# Tuning a minibinder against lysozyme

The target is lysozyme from Lelliottia amnigena.

Target sequence: MTDTQANILFSKDIYEPVQAVRYNVKVKITQHEFDGLVMFASNVGVSAFKKSSVLKIINNESSGNVKAAWYRFRYSQGTISRGLINRRRAEMAVFFNGVYFKI

Starting minibinder sequence: NIAEEAKNNAKNLYEDFEKEKAKGNVSKKQEKDFLEMFLDVMKADRKRLKDAIKEYGPDSEEGKILKKMLELYDLFLKGKLSIKEFIKKLFQ

Predicted complex (target, then binder):
């Protein structure tokens, strides 16, 4: 395995969420929408992303307020986390508006 | 139903925030983050209400009910209602 191949495999955290979004989003999305979902899946975990109302709403498999669904991921150890709220906002800024925040 | 979902989204976020305030753990920074989250969710429900009114037809029974709700969202997002006033009026 070359150093280049090792660096690609070292990016595993990014690769798994990329594959999760690629294979589980069933509708046409833009590049910035894709990026926002990868950020979300990377932070909350691929398993949580696949089961999320966020994915179901985007796929037109469930109705509902997608932002409310996204913000449902705001708790750490049973308490509302300011850091998680801020991450959700950054992900949605990318997904909805193509705006990449410097945080 | 979209009306009940929208009212519950507002109520649930407000109640979560009130619980955190009761614990004494709410900084000014946390209040700002909560407000921004609340506004994001309310703006999304406002859009969903508008789309539903278009789908039902503005002159339908359902459309007329949703129009009254939409007016409350517009007042709130313009800063004419506090969160508490907004929620109270939604559930009247």
């Amino acid at each position: 395995m070359t150093d280049t191949q090792a660096n690609i495999l070292f990016s595993k955290d990014i690769y798994e969420p990329v594959q999760a979004v690629r294979y589980n989003v069933k509708v046409k999305i833009t590049q910035h929408e894709f990026d926002g979902l990868v950020m979300f899946a990377s932070n909350v975990g691929v398993s949580a992303f696949k089961k999320s109302s966020v994915l179901k709403i985007i796929n037109n498999e469930s109705s509902g307020n997608v932002k409310a669904a996204w913000y449902r991921f705001r708790y750490s150890q049973g308490t509302i986390s300011r850091g998680l709220i801020n991450r959700r906002r950054a992900e949605m800024a990318v997904f909805f508006n193509g705006v990449y925040f410097k945080i | 139903n979209i009306a009940e979902e929208a009212k519950n989204n507002a109520k649930n976020l407000y109640e979560d925030f009130e619980k955190e305030k009761a614990k004494g753990n709410v900084s000014k920074k946390q209040e700002k983050d909560f407000l921004e989250m609340f506004l994001d969710v309310m703006k999304a429900d406002r859009k969903r209400l508008k789309d539903a009114i278009k789908e039902y037809g503005p002159d339908s029974e359902e459309g007329k009910i949703l129009k009254k709700m939409l007016e409350l969202y517009d007042l709130f997002l313009k800063g004419k209602l506090s969160i508490k006033e907004f929620i109270k009026k939604l559930f009247q």

Every structure here is a computed model, and every effect on binding is estimated from those models rather than measured.

## Helix 2 and its polar contacts

Binder E36 forms a salt bridge with target R89, while binder D45 lies against target N65 and hydrogen-bonds to it. What happens when E36F and D45F make both positions aromatic?

Prediction: The mutant ranks far worse than the starting design, which remains the current lead. No reliable binding arrangement emerges. Phenylalanine can replace neither polar interaction, which probably explains the loss, although the effects of the two mutations cannot be separated.

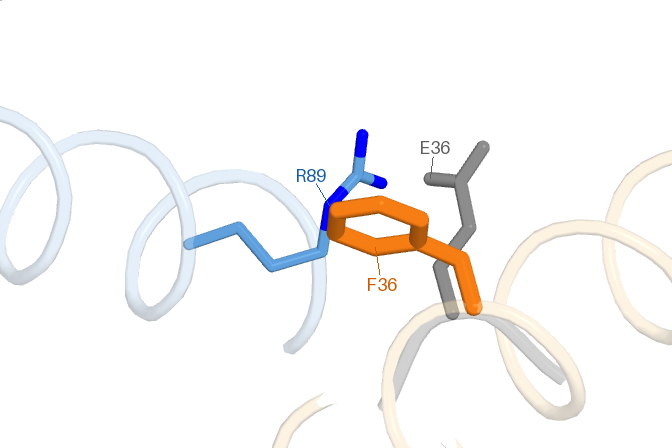
E36F overlaid on the earlier design's pose near target R89, with the old side chain gray, the new one orange and the target residue blue. The close-ups each come from a single predicted structure, whose polar contacts are dashed; a bond that most other predictions lack is treated as absent in the text.

Binder Q30 rests against target R82. What does Q30N do, keeping the amide but shortening the side chain by one carbon?

Prediction: Predicted affinity increases, and this mutant becomes the current lead. N30 only grazes target R82, so no added contact at this position accounts for the gain.

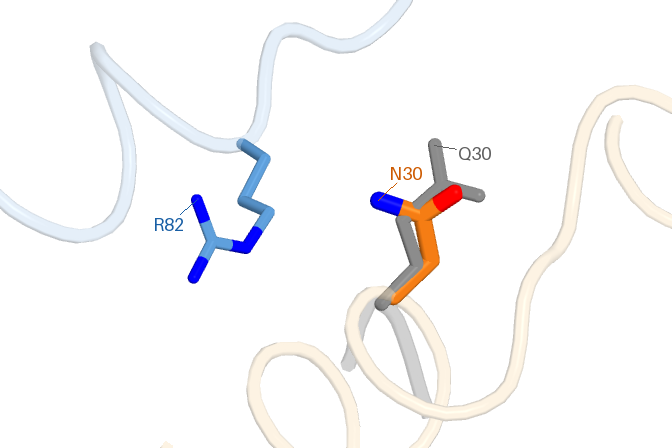
Q30N beside target R82.

In the current lead, binder D40 makes a salt bridge with target K67 and both touches and hydrogen-bonds to target Y71. How does the similarly shaped but neutral side chain of D40N fare?

Prediction: It comes out far behind, with no dependable placement on the target, and D40 stays. Asparagine can still form hydrogen bonds, so the likely missing ingredient is the negative charge facing target K67.

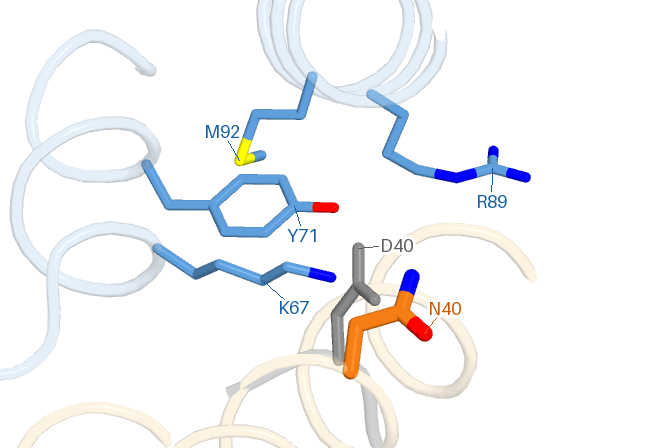
D40N overlaid on the earlier pose, among target K67, Y71, R89 and M92.

Binder R48 lies along the target loop at G64 and N65, hydrogen-bonding to the G64 backbone. What follows from reversing its charge with R48E?

Prediction: The mutant is predicted to bind much more weakly and is set aside. Its position on the target is uncertain. Arginine can donate a hydrogen bond to a backbone carbonyl, whereas the shorter glutamate side chain cannot, which may leave this loop unsecured.

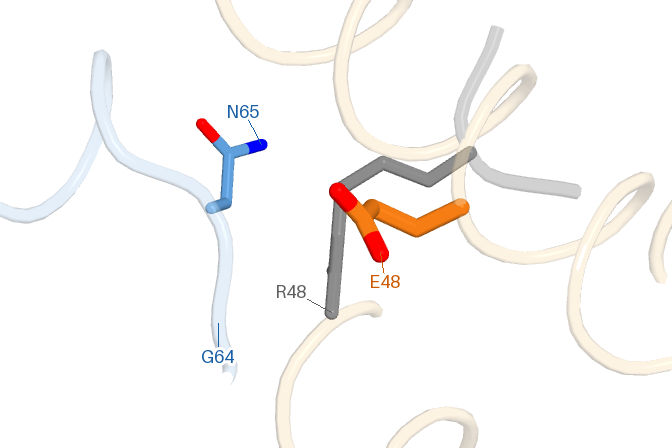
R48E next to target G64 and N65.

## Side-chain size and charge along helix 2

Binder N30 has only a glancing contact with target R82, while binder M37 nestles against target Y71, R74 and I85. What is the effect of combining N30D with M37G?

Prediction: The pair ranks far worse, and neither mutation is kept. The model finds no convincing complex. Glycine removes the nonpolar side chain and tends to loosen helices, making M37G a plausible cause, but N30D may contribute too.

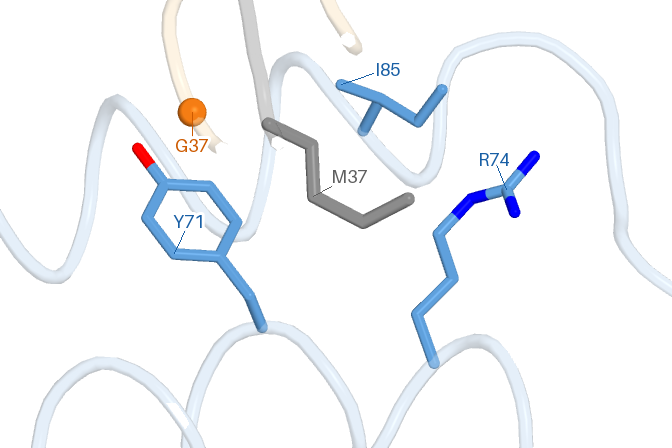
M37G with target Y71, R74 and I85.

Binder D33 is salt-bridged to target R82, and the small binder residue A44 touches target K67. What happens when D33E and A44L lengthen both side chains?

Prediction: This mutant is predicted to bind more tightly and becomes the current lead, with Q30N retained. E33 gives up the salt bridge but lies against target R82, I85 and N86, hydrogen-bonding to N86. L44 reaches target N65 as well as K67. The longer side chains appear to cover more of the target, though neither can be credited alone.

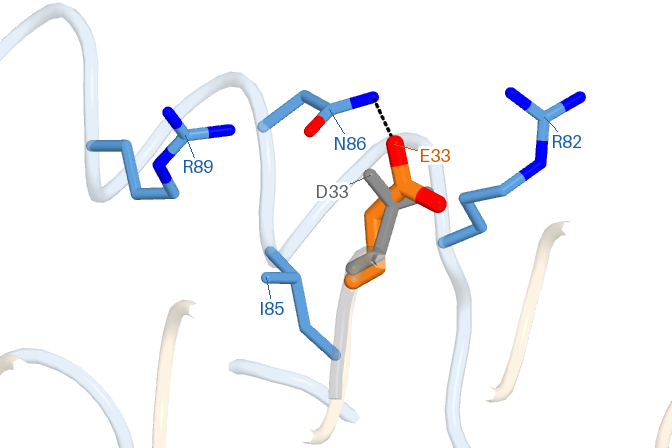
D33E among target R82, I85, N86 and R89.

Binder R48 still contacts target G64 and N65 and bonds to the G64 backbone. How does a short acid, introduced by R48D, compare?

Prediction: Predicted affinity decreases sharply, so R48 is retained. As with glutamate, no trustworthy pose is found. Both results suggest that an acid is poorly suited to facing this backbone carbonyl.

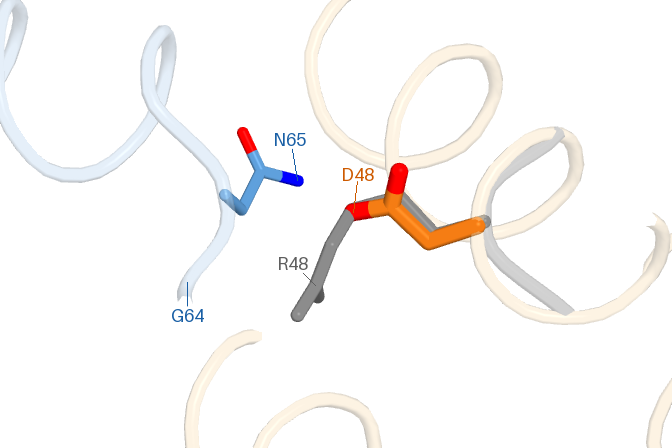
R48D overlaid on the earlier pose, beside target G64 and N65.

Binder L44 sits against target N65 and K67. What does L44D do by placing a negative charge near that lysine?

Prediction: It is predicted to destabilize the complex greatly, and leucine stays. D44 still touches both target residues but forms no salt bridge, and binder E33 loses its packing against target N86. The carboxylate probably gives up some surrounding water without gaining a strong partner. A nearby lysine does not guarantee an ion pair, since much of its side chain is hydrocarbon.

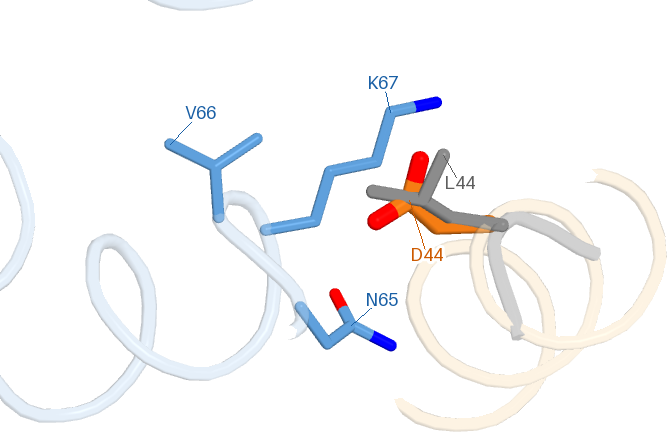
L44D with target N65, V66 and K67.

Binder E36 pairs with target R89, and binder R48 holds the target loop at G64 and N65. What if E36N and R48Q turn both into neutral amides?

Prediction: The mutant comes out far behind the current lead and is dropped. N36 hardly reaches target R89. Q48 keeps the hydrogen bond to the target G64 backbone but no longer lies against the loop. The lost salt bridge, the lost packing or both could be responsible.

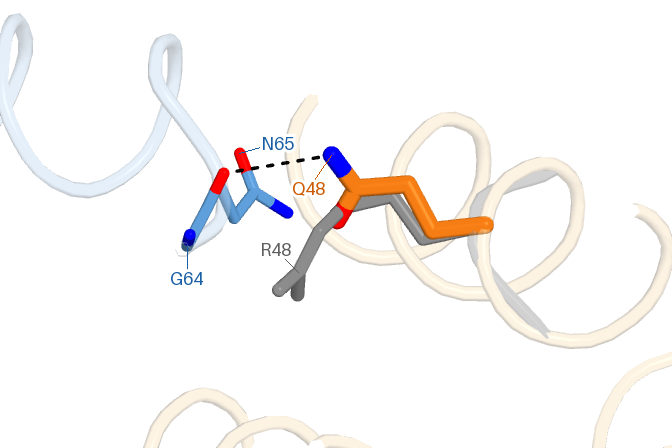
R48Q beside target G64 and N65.

## Helix 1 and the acidic face of helix 2

On binder helix 1, E5 brushes target S63 and G64, and L13 just reaches target R74. How do E5M and L13I perform together?

Prediction: They rank far worse, leaving the current lead unchanged. M5 still only brushes the same loop, and I13 skims target A68 and Y75. Binder V41 gains contact with target K67, but binder D16 loses its hydrogen bond to target Y75, and binder E33 and E36 lose their packing against target R82 and R89, respectively. One or both mutations may shift how the whole binder sits.

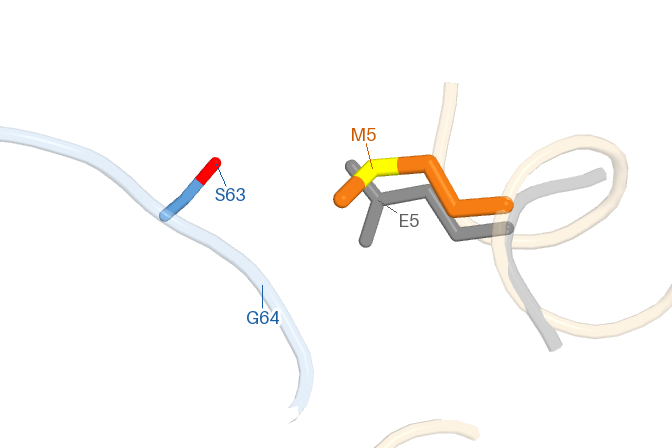
E5M near target S63 and G64.

On helix 2, binder E33 spans target R82, I85 and N86, with a hydrogen bond to N86. What comes of the long, positive side chain of E33R?

Prediction: Binding is expected to be much weaker, and E33 is kept. The mutant has no credible docked arrangement. Repulsion from target R82 and nearby R89 is a likely reason, and the extra bulk may also matter.

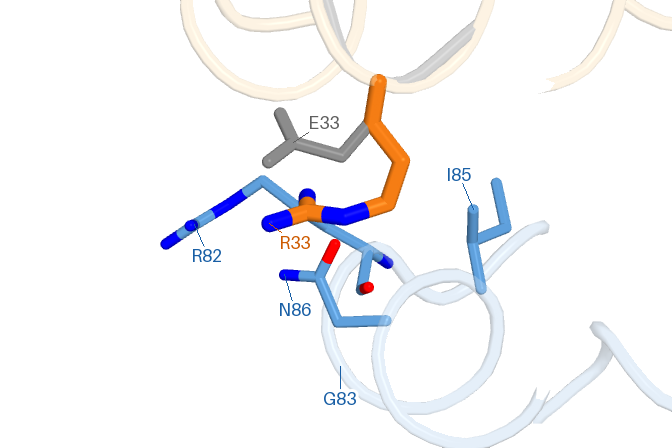
E33R overlaid on the earlier pose, with target R82, G83, I85 and N86.

Binder E20, on helix 1, leans on I80 in a target loop. Does shortening it with E20D make a difference?

Prediction: The mutant ranks about the same, and the current lead stands. D20 still contacts target I80, which suggests that either acid has enough reach. Binder E33 loses its packing against target N86 here too, so that change alone is unlikely to explain the L44D result.

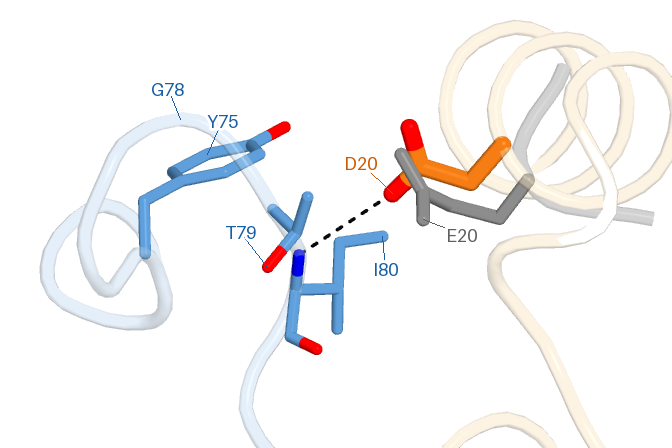
E20D with target Y75, G78, T79 and I80.

Binder N9 makes only faint contact with target N65 and A68, as binder L13 does with target R74. What happens with N9T and L13E together?

Prediction: Predicted affinity is essentially unchanged, and neither mutation is carried forward. T9 remains marginal, while E13 forms a salt bridge with target R74. Binder E5 gains a hydrogen bond to target S63, and binder N25 and V41 pick up contacts with target T79 and K67, respectively. However, binder D16 loses its bond to target Y75, and binder E33 its packing against target I85 and N86. The gains and losses may cancel.

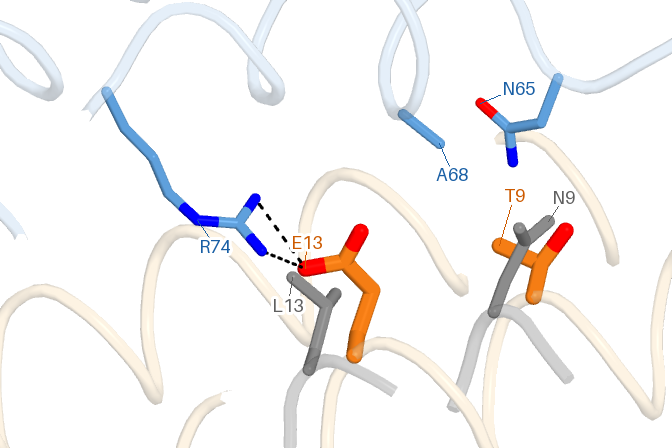
N9T and L13E with target N65, A68 and R74.

The current lead still has N9, just within reach of target N65 and A68. How does N9S fare on its own?

Prediction: It comes out behind and is not adopted. S9 grazes only target A68. The shifts elsewhere, including the lost bond between binder D16 and target Y75, largely repeat those of the preceding mutant, so the contacts do not explain the decline.

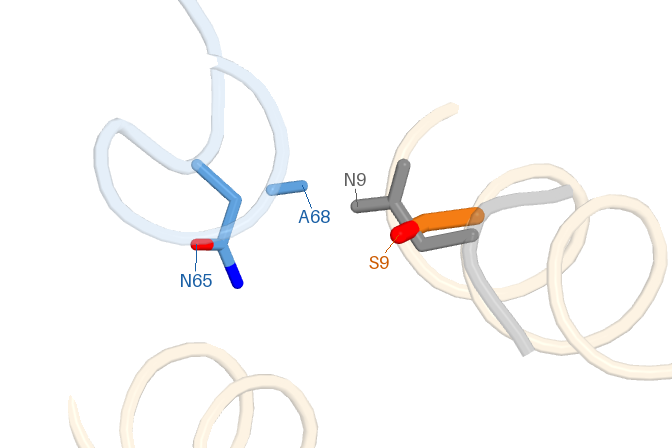
N9S near target N65 and A68.

Binder L13 scarcely meets target R74. What does the large aromatic ring of L13Y bring?

Prediction: The mutant is predicted to bind more weakly, so L13 remains. Y13 lies against target A68, Y71 and R74 and hydrogen-bonds to the A68 backbone, while binder E33 loses its packing against target N86. These contacts offer no clear explanation, though fitting the ring may strain the surrounding interface.

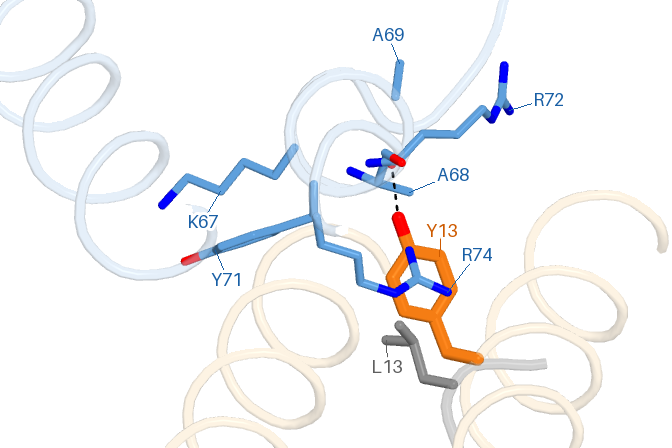
L13Y among target K67, A68, A69, Y71, R72 and R74.

## Helix 2 at target R89 and the N65 loop

Binder E36 lies against target R89 and forms a salt bridge with it. What is the effect of E36D, which keeps the charge on a shorter side chain?

Prediction: It comes out about level with the current lead, which keeps E36. D36 preserves both the contact and the salt bridge, suggesting that charge matters more here than exact length. That fits the results with E36F and E36N, although each came with another mutation.

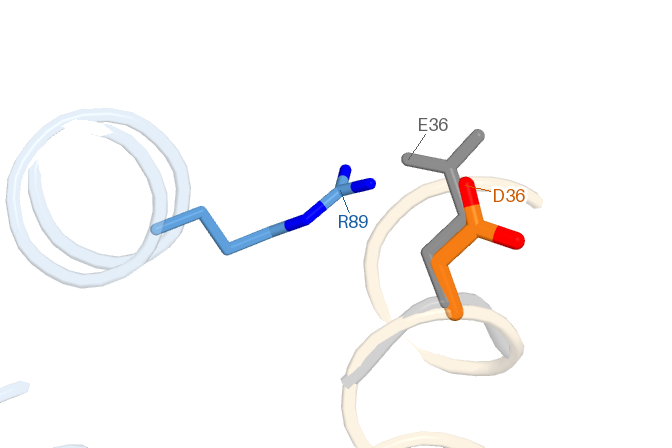
E36D beside target R89.

Binder L44 covers target N65 and K67, and binder R48, a helical turn away, engages target G64 and N65. What happens when L44D and R48D are combined?

Prediction: The double mutant ranks far worse and is discarded. It cannot be placed reliably on the target. Each mutation is also strongly unfavorable alone, supporting the inference that this loop does not suit acids at these two positions.

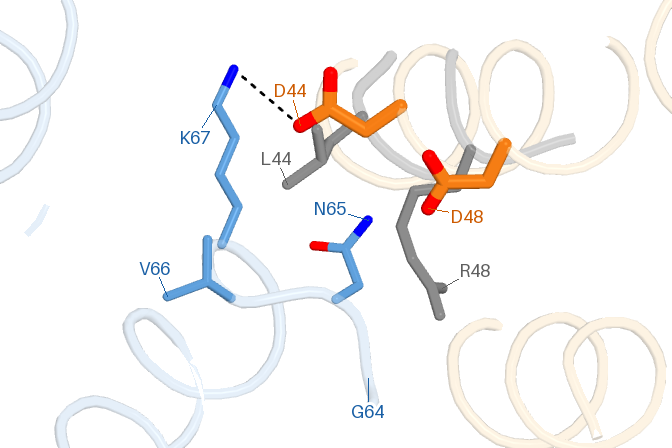
L44D and R48D with target G64, N65, V66 and K67.

## The whole interface

The best design carries Q30N, D33E and A44L. It ranks far better than the starting design, and its interface is predicted with confidence.

Final minibinder sequence: NIAEEAKNNAKNLYEDFEKEKAKGNVSKKNEKEFLEMFLDVMKLDRKRLKDAIKEYGPDSEEGKILKKMLELYDLFLKGKLSIKEFIKKLFQ

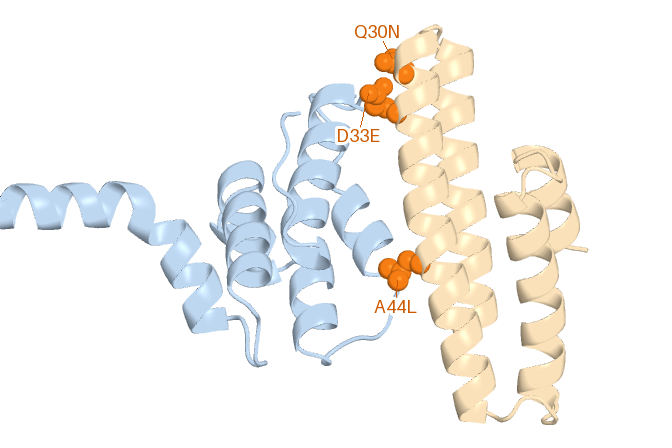
The final complex, with the target pale blue, the binder pale orange and the side chains that differ from the start as orange spheres.

The predictions favor an interface carried mainly by binder helix 2, with acids facing the target's basic residues. They support aspartate at 40 for target K67 and Y71, either acid at 36 for target R89, and glutamate at 33 for target R82, I85 and N86, although the benefit of E33 is seen only together with L44. At binder position 30, asparagine is preferred to glutamine.

Near the target's N65 loop, the predictions favor a nonpolar side chain at binder position 44 and arginine at 48, which supplies both packing and a hydrogen bond to the backbone. Binder M37 and V41 provide nonpolar contact around target Y71, and binder D45 bonds to target N65. From helix 1, binder D16 engages target R74 and Y75, and either acid at 20 reaches target I80. The roles of D16, M37, V41 and D45 rest mainly on modelled contacts, since none is mutated alone.

The predictions argue against acids at binder positions 44 and 48, arginine at 33 and removing the charge at 40. They also give little reason to chase extra contacts from position 13, where a new salt bridge or aromatic ring comes with no improvement in predicted binding.